Mutating an antibody against translation initiation factor IF-1

The target was translation initiation factor IF-1 from Verrucomicrobiota: MRGVTENFALDARLTAVLNNTAFRAELANGHAFTAFAGRDDEPRAAGLVPGARVRVEMSPYDMSRGRILFEEKAKT

We started from this antibody Fv, numbered sequentially along each chain: VH: EVQLLESGPELVRLGASVKVSCKASGYTSTDNNMYWVKQSHGKSLEWIGYIDPEDGFTSYNQKFKGKATLTVDKSSSTAFMHLNSLTSEDSAVYYCARFLLGSRSNLQEDYWGQGTSVTVSS VL: DIVMTQAAPSVPVTPGESVSISCRSSKSLTTFFGLTFLYWFLQRPGQSPQLLIYRASNRYSGVPDRFSGSGSGTAFTLRISKVEAEDVGVYYCMQLLEEPLTFGGGTKLDVK

Modelled complex:
């Protein structure tokens, strides 16, 4: 198996707002990183504040940042 | 609709512990964090921390690490705050509260328990 | 930690008059894109706090339009026009920009 290390999704908490699409966040183990939203998700990210629960996509090659996953945006 | 009902007043001795409860009704307790806030008599409000009622994730104000422990019982929709090694500085009213955190369009919810008075005596 | 300062611990007011309550923060609560993470609460005597204003200038549901919030950066104002007897209580500002969440010391509205 080549060293394919897939991105993985983790639960995180936002601890500070940096701007409309970027936030300080922590994993359950206390690891701090920058969570960010993609351009298409800016409206959904703009109201997030400290304490918000988010899932983030992270690369094992760069645990200093993670992309917020806005899954389940459409519930029927 | 949402109601937060806290446990009754507590009179406790120096060095003892106390556990304050906060029972939520009207919504599932898993939809938002439960915040805890301290109000010393004649003084401002202090954020203690919050707990995610779904998975028990906690965040604490550094000032209260080691003093306060937050837990939940999902089956009873009840959050708890445990205060250890009580001193006179711990005498206060303690609130549980739920906010929607800066929702995408507006802040829709703002719910507070009635407050629990804790008095520490020698 | 962000320090929130309400310099006036009490403000006297006569019913029907307008009043302003000030709050300052030790750090800008305004992001680069103009969002401001400042909140105002009222605690009436014997009651729990209740939200009045979110994100500096937006009235929470059910809050009368005589309440208005303004300011950005590090300086904020809650204005109450035509004060009524029911407006008595302590007004707190709070920041929700970063943990730990912090409150101002409160300003008591003393209705004469």
């Amino acid at each position: 198996m080549r060293g394919v290390t897939e991105n993985f999704a983790l639960d995180a908490r936002l601890t500070a707002v940096l701007n409309n699409t970027a936030f300080r966040a922590e994993l359950a183990n206390g690891h701090a990183f920058t969570a960010f939203a993609g351009r298409d998700d800016e409206p959904r990210a703009a109201g997030l504040v400290p304490g918000a629960r988010v899932r983030v996509e992270m690369s094992p090659y760069d645990m200093s940042r993670g992309r917020i996953l806005f899954e389940e945006k459409a519930k029927t | 609709e949402v109601q937060l009902l806290e446990s009754g007043p507590e009179l406790v001795r120096l060095g003892a512990s106390v556990k304050v409860s906060c029972k939520a009704s009207g919504y599932t307790s898993t939809d938002n964090n439960m915040y805890w806030v301290k109000q010393s008599h004649g003084k401002s409000l202090e954020w203690i921390g919050y707990i995610d009622p779904e998975d028990g994730f906690t965040s604490y104000n550094q000032k209260f690490k080691g003093k306060a422990t937050l837990t939940v019982d999902k089956s009873s929709s009840t959050a708890f705050m445990h205060l250890n090694s009580l001193t006179s500085e711990d005498s206060a009213v303690y609130y549980c509260a739920r906010f929607l955190l800066g929702s995408r369009s507006n802040l829709q919810e703002d719910y507070w328990g009635q407050g629990t008075s804790v008095t520490v005596s020698s | 930690d962000i320090v929130m300062t309400q310099a006036a611990p009490s403000v006297p007011v006569t019913p029907g008059e307008s009043v302003s309550i000030s709050c300052r923060s030790s750090k800008s609560l305004t992001t680069f894109f103009g969002l401001t993470f400042l909140y105002w609460f009222l605690q009436r005597p014997g009651q729990s706090p209740q939200l009045l204003i979110y994100r500096a200038s937006n009235r929470y549901s059910g809050v009368p339009d005589r309440f208005s919030g303004s300011g950005s950066g590090t300086a904020f104002t809650l204005r109450i026009s035509k004060v009524e007897a029911e407006d008595v209580g302590v007004y707190y500002c709070m920041q929700l920009l970063e943990e730990p969440l912090t409150f101002g010391g409160g300003t008591k509205l003393d209705v004469k």

Every structure and binding effect here was computed, not measured.

The first round changed heavy phenylalanine 57 to tyrosine and heavy glycine 102 to glutamine. Against the target, this variant was predicted to perform far better than the start, and it became the running best. The starting antibody could not be placed reliably, but now Tyr57 rested against target Arg13, while Gln102 grazed target Gly47 and Gly51. An aromatic ring suits arginine's flat charged group, though either mutation could have brought the gain.

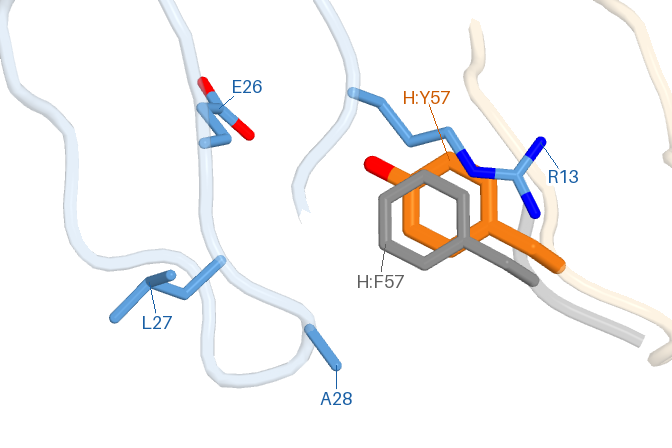
Heavy phenylalanine 57 to tyrosine, old side chain in gray and new in orange, with target Arg13, Glu26, Leu27 and Ala28 in blue. Each close-up shows one of several predicted models, with close polar atoms joined by dashes; the discussion ignores those that don't recur across predictions.

Next came light leucine 97 to methionine and light glutamate 99 to leucine. Our model suggested that they enhanced recognition, and both were kept. The backbone hydrogen bonds persisted, from light 97 to target Val17 and from light 99 to target Thr15, although Met97 lost the packing against Val17. Leu99 lay against target Thr15 and Pro50, as the glutamate had, and that patch may prefer a nonpolar neighbor to a charge.

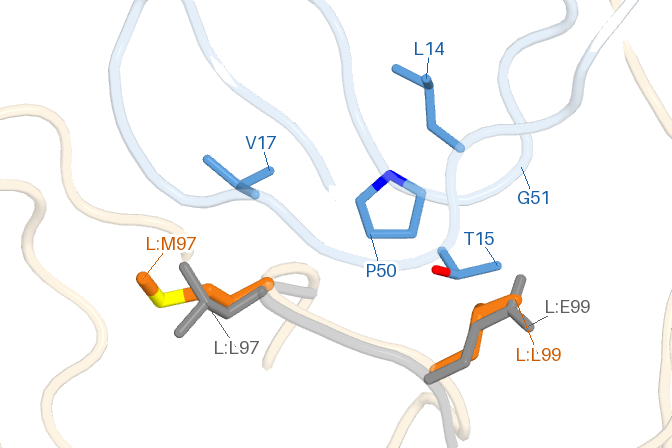
Light leucine 97 to methionine and glutamate 99 to leucine, with target Thr15, Val17 and Pro50.

Round three took heavy arginine 104 to lysine and light glutamate 98 to aspartate. Their predicted effect on binding was to weaken it, so the running best stood. Arg104 had leaned on target Glu71, and Glu98 on target Ala16, but the replacements only brushed those partners. Both charges were preserved, so shorter reach may have been the problem.

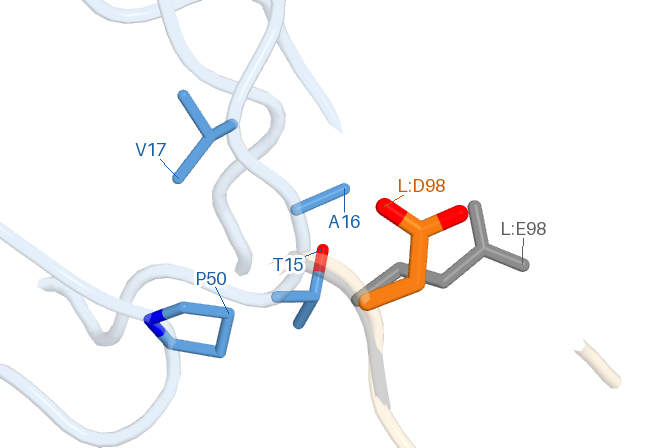
Light glutamate 98 to aspartate, with target Thr15, Ala16 and Val17.

Heavy tyrosine 35 to aspartate, with light leucine 96 to serine, was expected to leave binding about as it was, and neither was kept. Heavy 35 lost its faint contact with target Pro50 and Gly51. Light 96 gave up packing against target Val49 and merely skimmed Pro50. Apparently neither original side chain was essential.

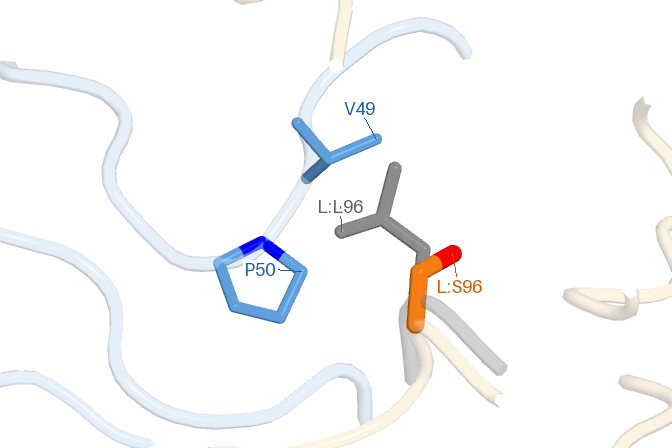
Light leucine 96 to serine, with target Val49 and Pro50.

Given heavy asparagine 33 to valine and heavy arginine 104 to isoleucine, the antibody was predicted to bind worse, and both were dropped. Asn33 had hydrogen-bonded to the backbone of target Gly51, which a valine side chain cannot do. Ile104 lost target Glu71 and scarcely reached Pro43. Either loss could have mattered.

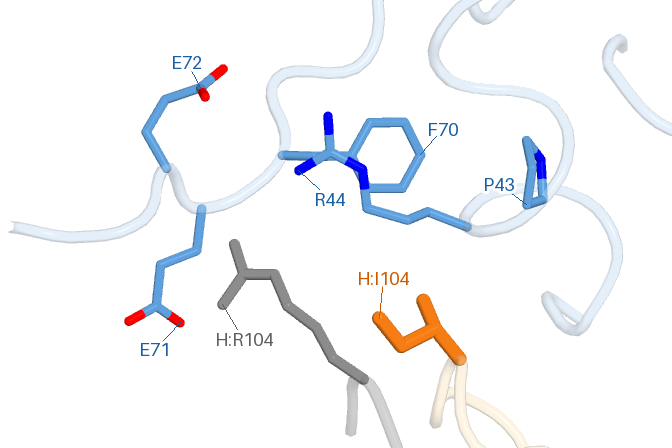
Heavy arginine 104 to isoleucine, with target Pro43, Arg44 and Glu71.

Round six paired heavy asparagine 33 to alanine with light methionine 97 to valine. In the prediction, this variant performed far worse than the running best and was discarded. It had no dependable placement, so its contacts could not be read. Alanine cannot supply Asn33's bond to target Gly51, and branched valine might have disturbed the backbone pairing with target Val17.

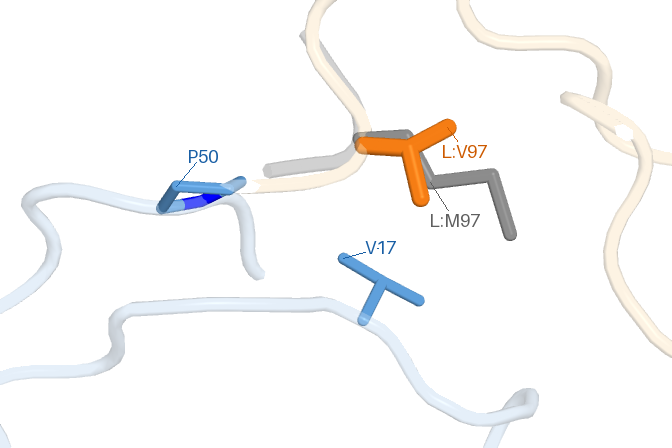
Light methionine 97 to valine, with target Val17 and Pro50.

Then came heavy leucine 100 to asparagine and light methionine 97 to glutamine. Our model suggested that they hindered recognition, and neither went forward. Heavy 100 lost its glancing contact with target Val49, while Gln97 kept the backbone bond to target Val17. Polar groups may be unwelcome near these valines, but such small contact changes explained little.

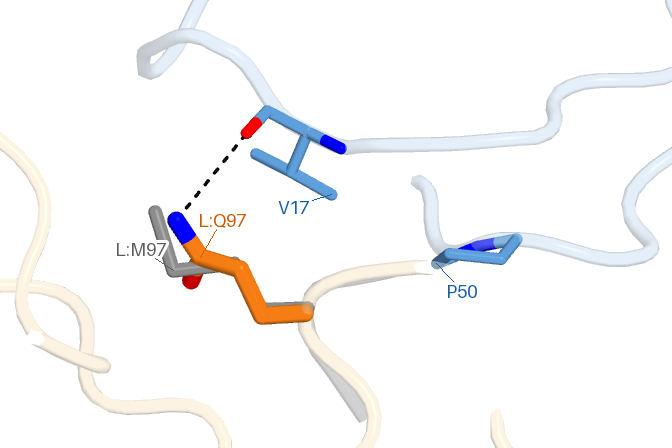
Light methionine 97 to glutamine, with target Val17 and Pro50.

Round eight changed heavy aspartate 52 to serine and light leucine 96 to tryptophan. What this did to computed binding was leave it roughly as it was, so the running best stayed. Asp52's packing on target Arg13 and salt bridges to Arg13 and Arg53 gave way to a hydrogen bond with Arg13. The larger Trp96 covered target Val49 and Pro50 and hydrogen-bonded to the Pro50 backbone. A gain may have offset a loss, or both may have been minor.

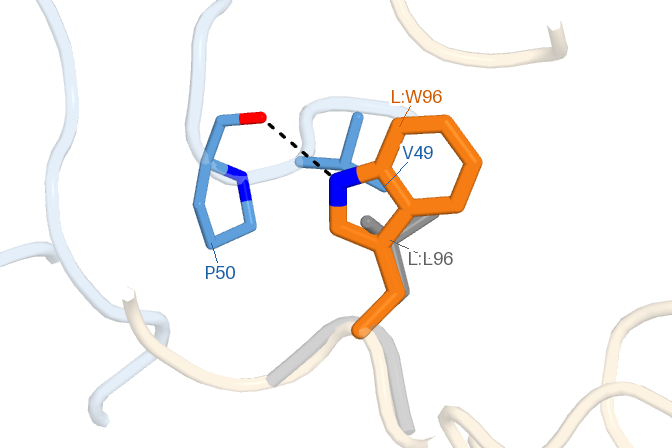
Light leucine 96 to tryptophan, with target Val49 and Pro50.

Light phenylalanine 33 to aspartate, with light phenylalanine 37 to tyrosine, was expected to improve binding, and both joined the running best. Phe33 had simply rested on target Asn20. Asp33 met both Asn19 and Asn20 and hydrogen-bonded to the Asn20 backbone, while Tyr37 kept the ring's contacts with target Val17 and Val49. There were costs: Asp33 sat near the like charge of target Glu42, heavy Asp52 stopped packing against target Arg13, heavy Asp55 lost its bridge to target Arg53, and light Thr31 lost its bond to target Asn20. The new polar fit may have outweighed these, though the mutations were not tested separately.

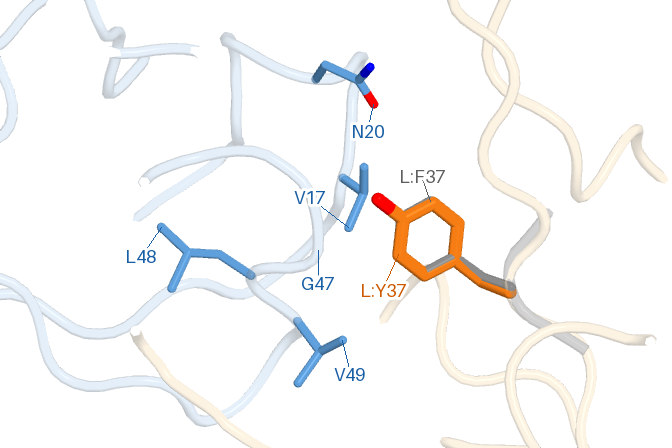
Light phenylalanine 37 to tyrosine, with target Val17, Asn20 and Val49.

Round ten took heavy tyrosine 50 to tryptophan and heavy aspartate 52 to asparagine. This variant was predicted to perform far worse than the running best and was set aside. Trp50 still lay against target Gly51, but neutral Asn52 lost the salt bridges to target Arg13 and Arg53, and light Asp33 slipped off target Asn19. New bridges from heavy Asp31 and Asp55 to Arg53 did not rescue it. Since serine had been tolerated at heavy 52 in another pairing, lost charge may not be the whole story, and tryptophan's bulk could have contributed.

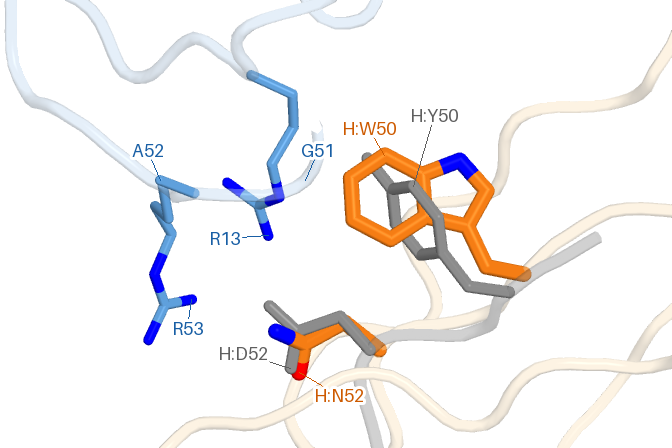
Heavy tyrosine 50 to tryptophan and aspartate 52 to asparagine, with target Arg13, Gly51 and Arg53.

Next were light tyrosine 39 to proline and light leucine 96 to isoleucine. Our model suggested little effect on recognition, and neither was kept. Light 39 lost a marginal contact with target Val49, and Ile96 met that valine more loosely than leucine had. Elsewhere, heavy Asp52 settled back against target Arg13, while light Asp33 lost target Asn19. Close packing from light 96 again seemed dispensable.

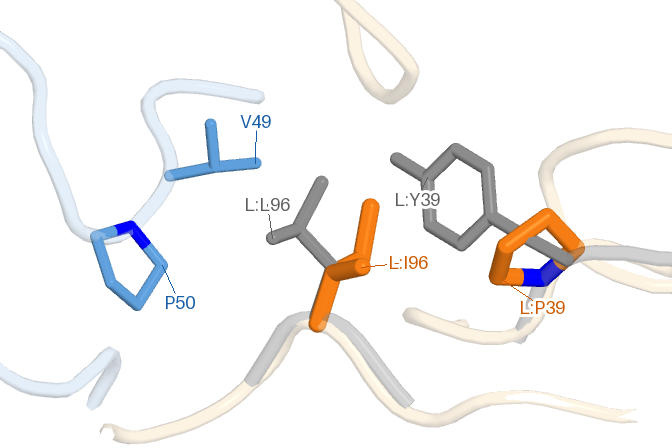
Light tyrosine 39 to proline and leucine 96 to isoleucine, with target Val49 and Pro50.

Round twelve changed heavy asparagine 33 to histidine and heavy tyrosine 50 to lysine. Their modelled effect on binding was to weaken it greatly, and both were rejected. His33 lost the hydrogen bond to the target Gly51 backbone. Lys50 stayed against Gly51 and made such a bond itself, and heavy Asp55 regained target Arg53, yet these did not compensate. Perhaps Asn33's particular geometry mattered, or a positive charge was unwelcome near the target's arginines.

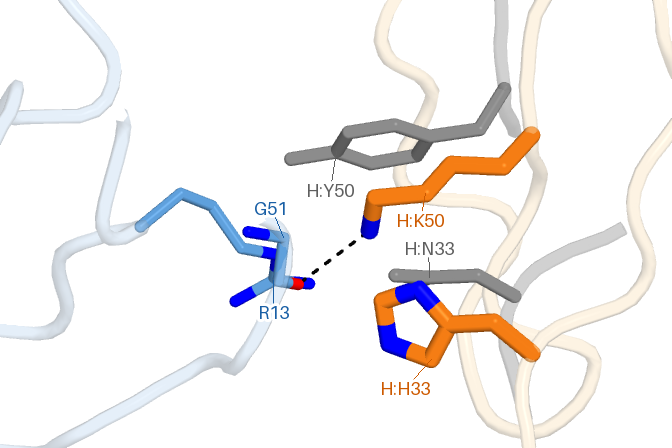
Heavy asparagine 33 to histidine and tyrosine 50 to lysine, with target Arg13 and Gly51.

Given heavy tyrosine 50 to phenylalanine and light aspartate 33 to histidine, the antibody was expected to bind worse, so the running best held. Phe50 preserved the packing against target Gly51. His33 still touched target Asn20 but lost the bond to its backbone and the contact with Asn19. The contacts surrendered in round nine returned without making up the difference. That hinted at the value of light Asp33, although the missing tyrosine hydroxyl could also have counted.

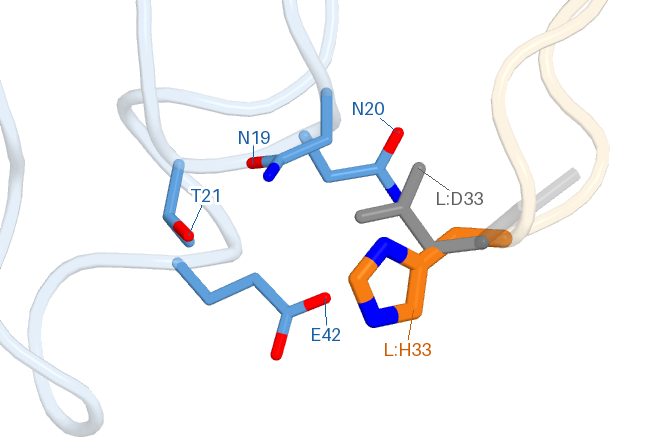
Light aspartate 33 to histidine, with target Asn19, Asn20 and Glu42.

Round fourteen took light glutamate 98 to arginine and light leucine 99 to aspartate. The variant's predicted performance fell far below the running best, and it was dropped. Glu98 had sat against target Ala16 and Leu99 against target Thr15 and Pro50, but now no trustworthy complex emerged. Glutamate had earlier been accommodated at light 99, so negative charge alone seemed an incomplete explanation. The shorter aspartate, or the charge reversal at 98, may have upset the loop's backbone pairing.

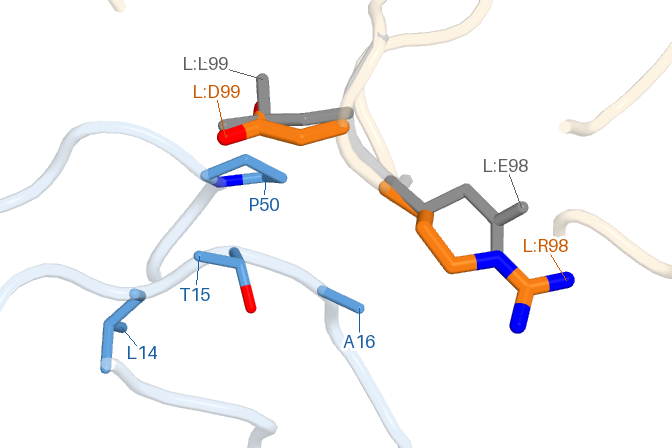
Light glutamate 98 to arginine and leucine 99 to aspartate, with target Thr15, Ala16 and Pro50.

Then came heavy serine 103 to isoleucine and heavy arginine 104 to glutamate. Our model suggested essentially unchanged recognition, and neither was adopted. Where Ser103 had grazed target Arg44 and Leu48, Ile103 nestled against Gly47 and Leu48. Arg104, by now resting on target Glu72, gave way to a glutamate that formed salt bridges with target Arg44 and Lys73. The contacts did not explain why this brought no gain.

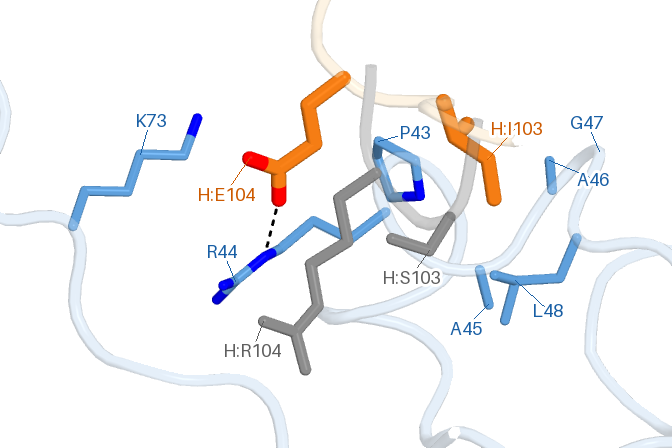
Heavy serine 103 to isoleucine and arginine 104 to glutamate, with the old binder overlaid on the new pose beside target Arg44, Gly47, Leu48 and Lys73.

Heavy aspartate 55 to serine, with light threonine 31 to proline, was expected to leave binding much the same, and the running best remained. Ser55 replaced a salt bridge to target Arg13 with a hydrogen bond, and heavy Asp52 regained its packing there. Pro31 lay against target Asn19 just as threonine had. Both target residues stayed engaged, which may explain the tolerance.

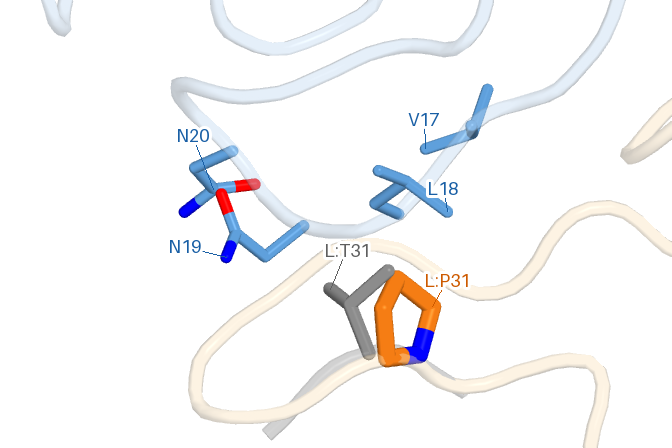
Light threonine 31 to proline, with target Leu18, Asn19 and Asn20.

Round seventeen combined heavy arginine 104 to tyrosine with light leucine 96 to isoleucine. The computed effect was to leave binding about level, and neither was retained. Tyr104 lost target Glu72 and found no lasting partner, while Ile96 loosened on target Val49. Renewed contacts from heavy Asp52 to target Arg13 and heavy Asp55 to target Arg53 may have compensated. Arginine thus looked optional at heavy 104, casting suspicion on the accompanying mutations in rounds three and five.

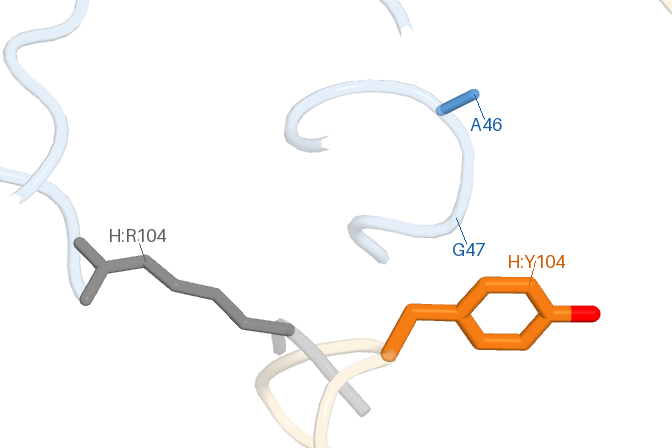
Heavy arginine 104 to tyrosine, with the old binder overlaid on the new pose beside target Ala46 and Gly47.

Given light tyrosine 37 to histidine and light leucine 96 to isoleucine, the antibody was predicted to bind about the same, and neither was kept. The smaller His37 held target Val17 but lost Val49, which Ile96 only brushed, while heavy Asp52 again closed against target Arg13. Looser coverage of Val49 appeared tolerable.

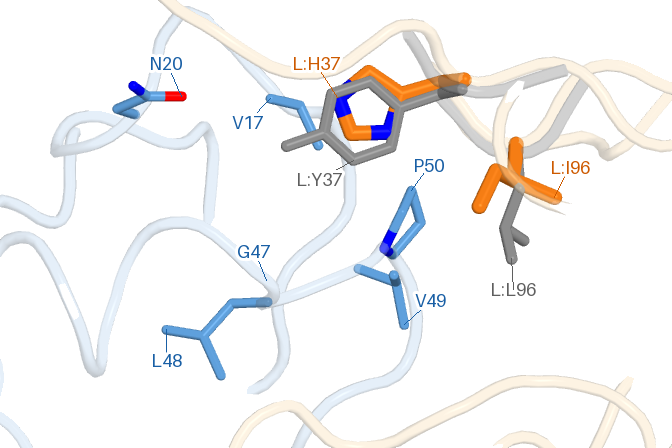
Light tyrosine 37 to histidine and leucine 96 to isoleucine, with target Val17, Val49 and Pro50.

The overall best was therefore the design from round nine, carrying heavy Tyr57 and Gln102 and light Asp33, Tyr37, Met97 and Leu99. Its interface was modelled with confidence, and its predicted binding was far better than the start's.

Its sequence was: VH: EVQLLESGPELVRLGASVKVSCKASGYTSTDNNMYWVKQSHGKSLEWIGYIDPEDGYTSYNQKFKGKATLTVDKSSSTAFMHLNSLTSEDSAVYYCARFLLQSRSNLQEDYWGQGTSVTVSS VL: DIVMTQAAPSVPVTPGESVSISCRSSKSLTTFDGLTYLYWFLQRPGQSPQLLIYRASNRYSGVPDRFSGSGSGTAFTLRISKVEAEDVGVYYCMQLMELPLTFGGGTKLDVK

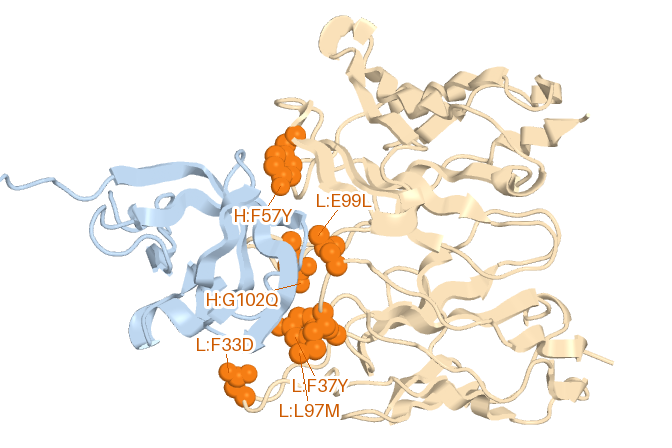
The final complex, with the target pale blue, the binder pale orange and the side chains that differ from the start as orange spheres.

So what does this target want? On the light chain, the predictions favored backbone pairing from positions 97 and 99 to target Val17 and Thr15, best with nonpolar methionine and leucine flanking Glu98. They also favored a small hydrogen-bonding aspartate at light 33, beside target Asn19 and Asn20, together with a ring at light 37 against target Val17. On the heavy chain, they favored Asn33 bonding to target Gly51 with Tyr50 alongside, Tyr57 against target Arg13, and acids at 52, 54 and 55 facing target Arg13 and Arg53, though serine was tolerated at 52 or 55. Light 96 and heavy 104 accepted varied side chains.

Because the mutations came in pairs, blame for any one remains an inference. Still, the predictions argued against replacing heavy Asn33 or Tyr50, shortening light Glu98 or reversing its charge, and putting valine or glutamine at light 97 or aspartate at light 99.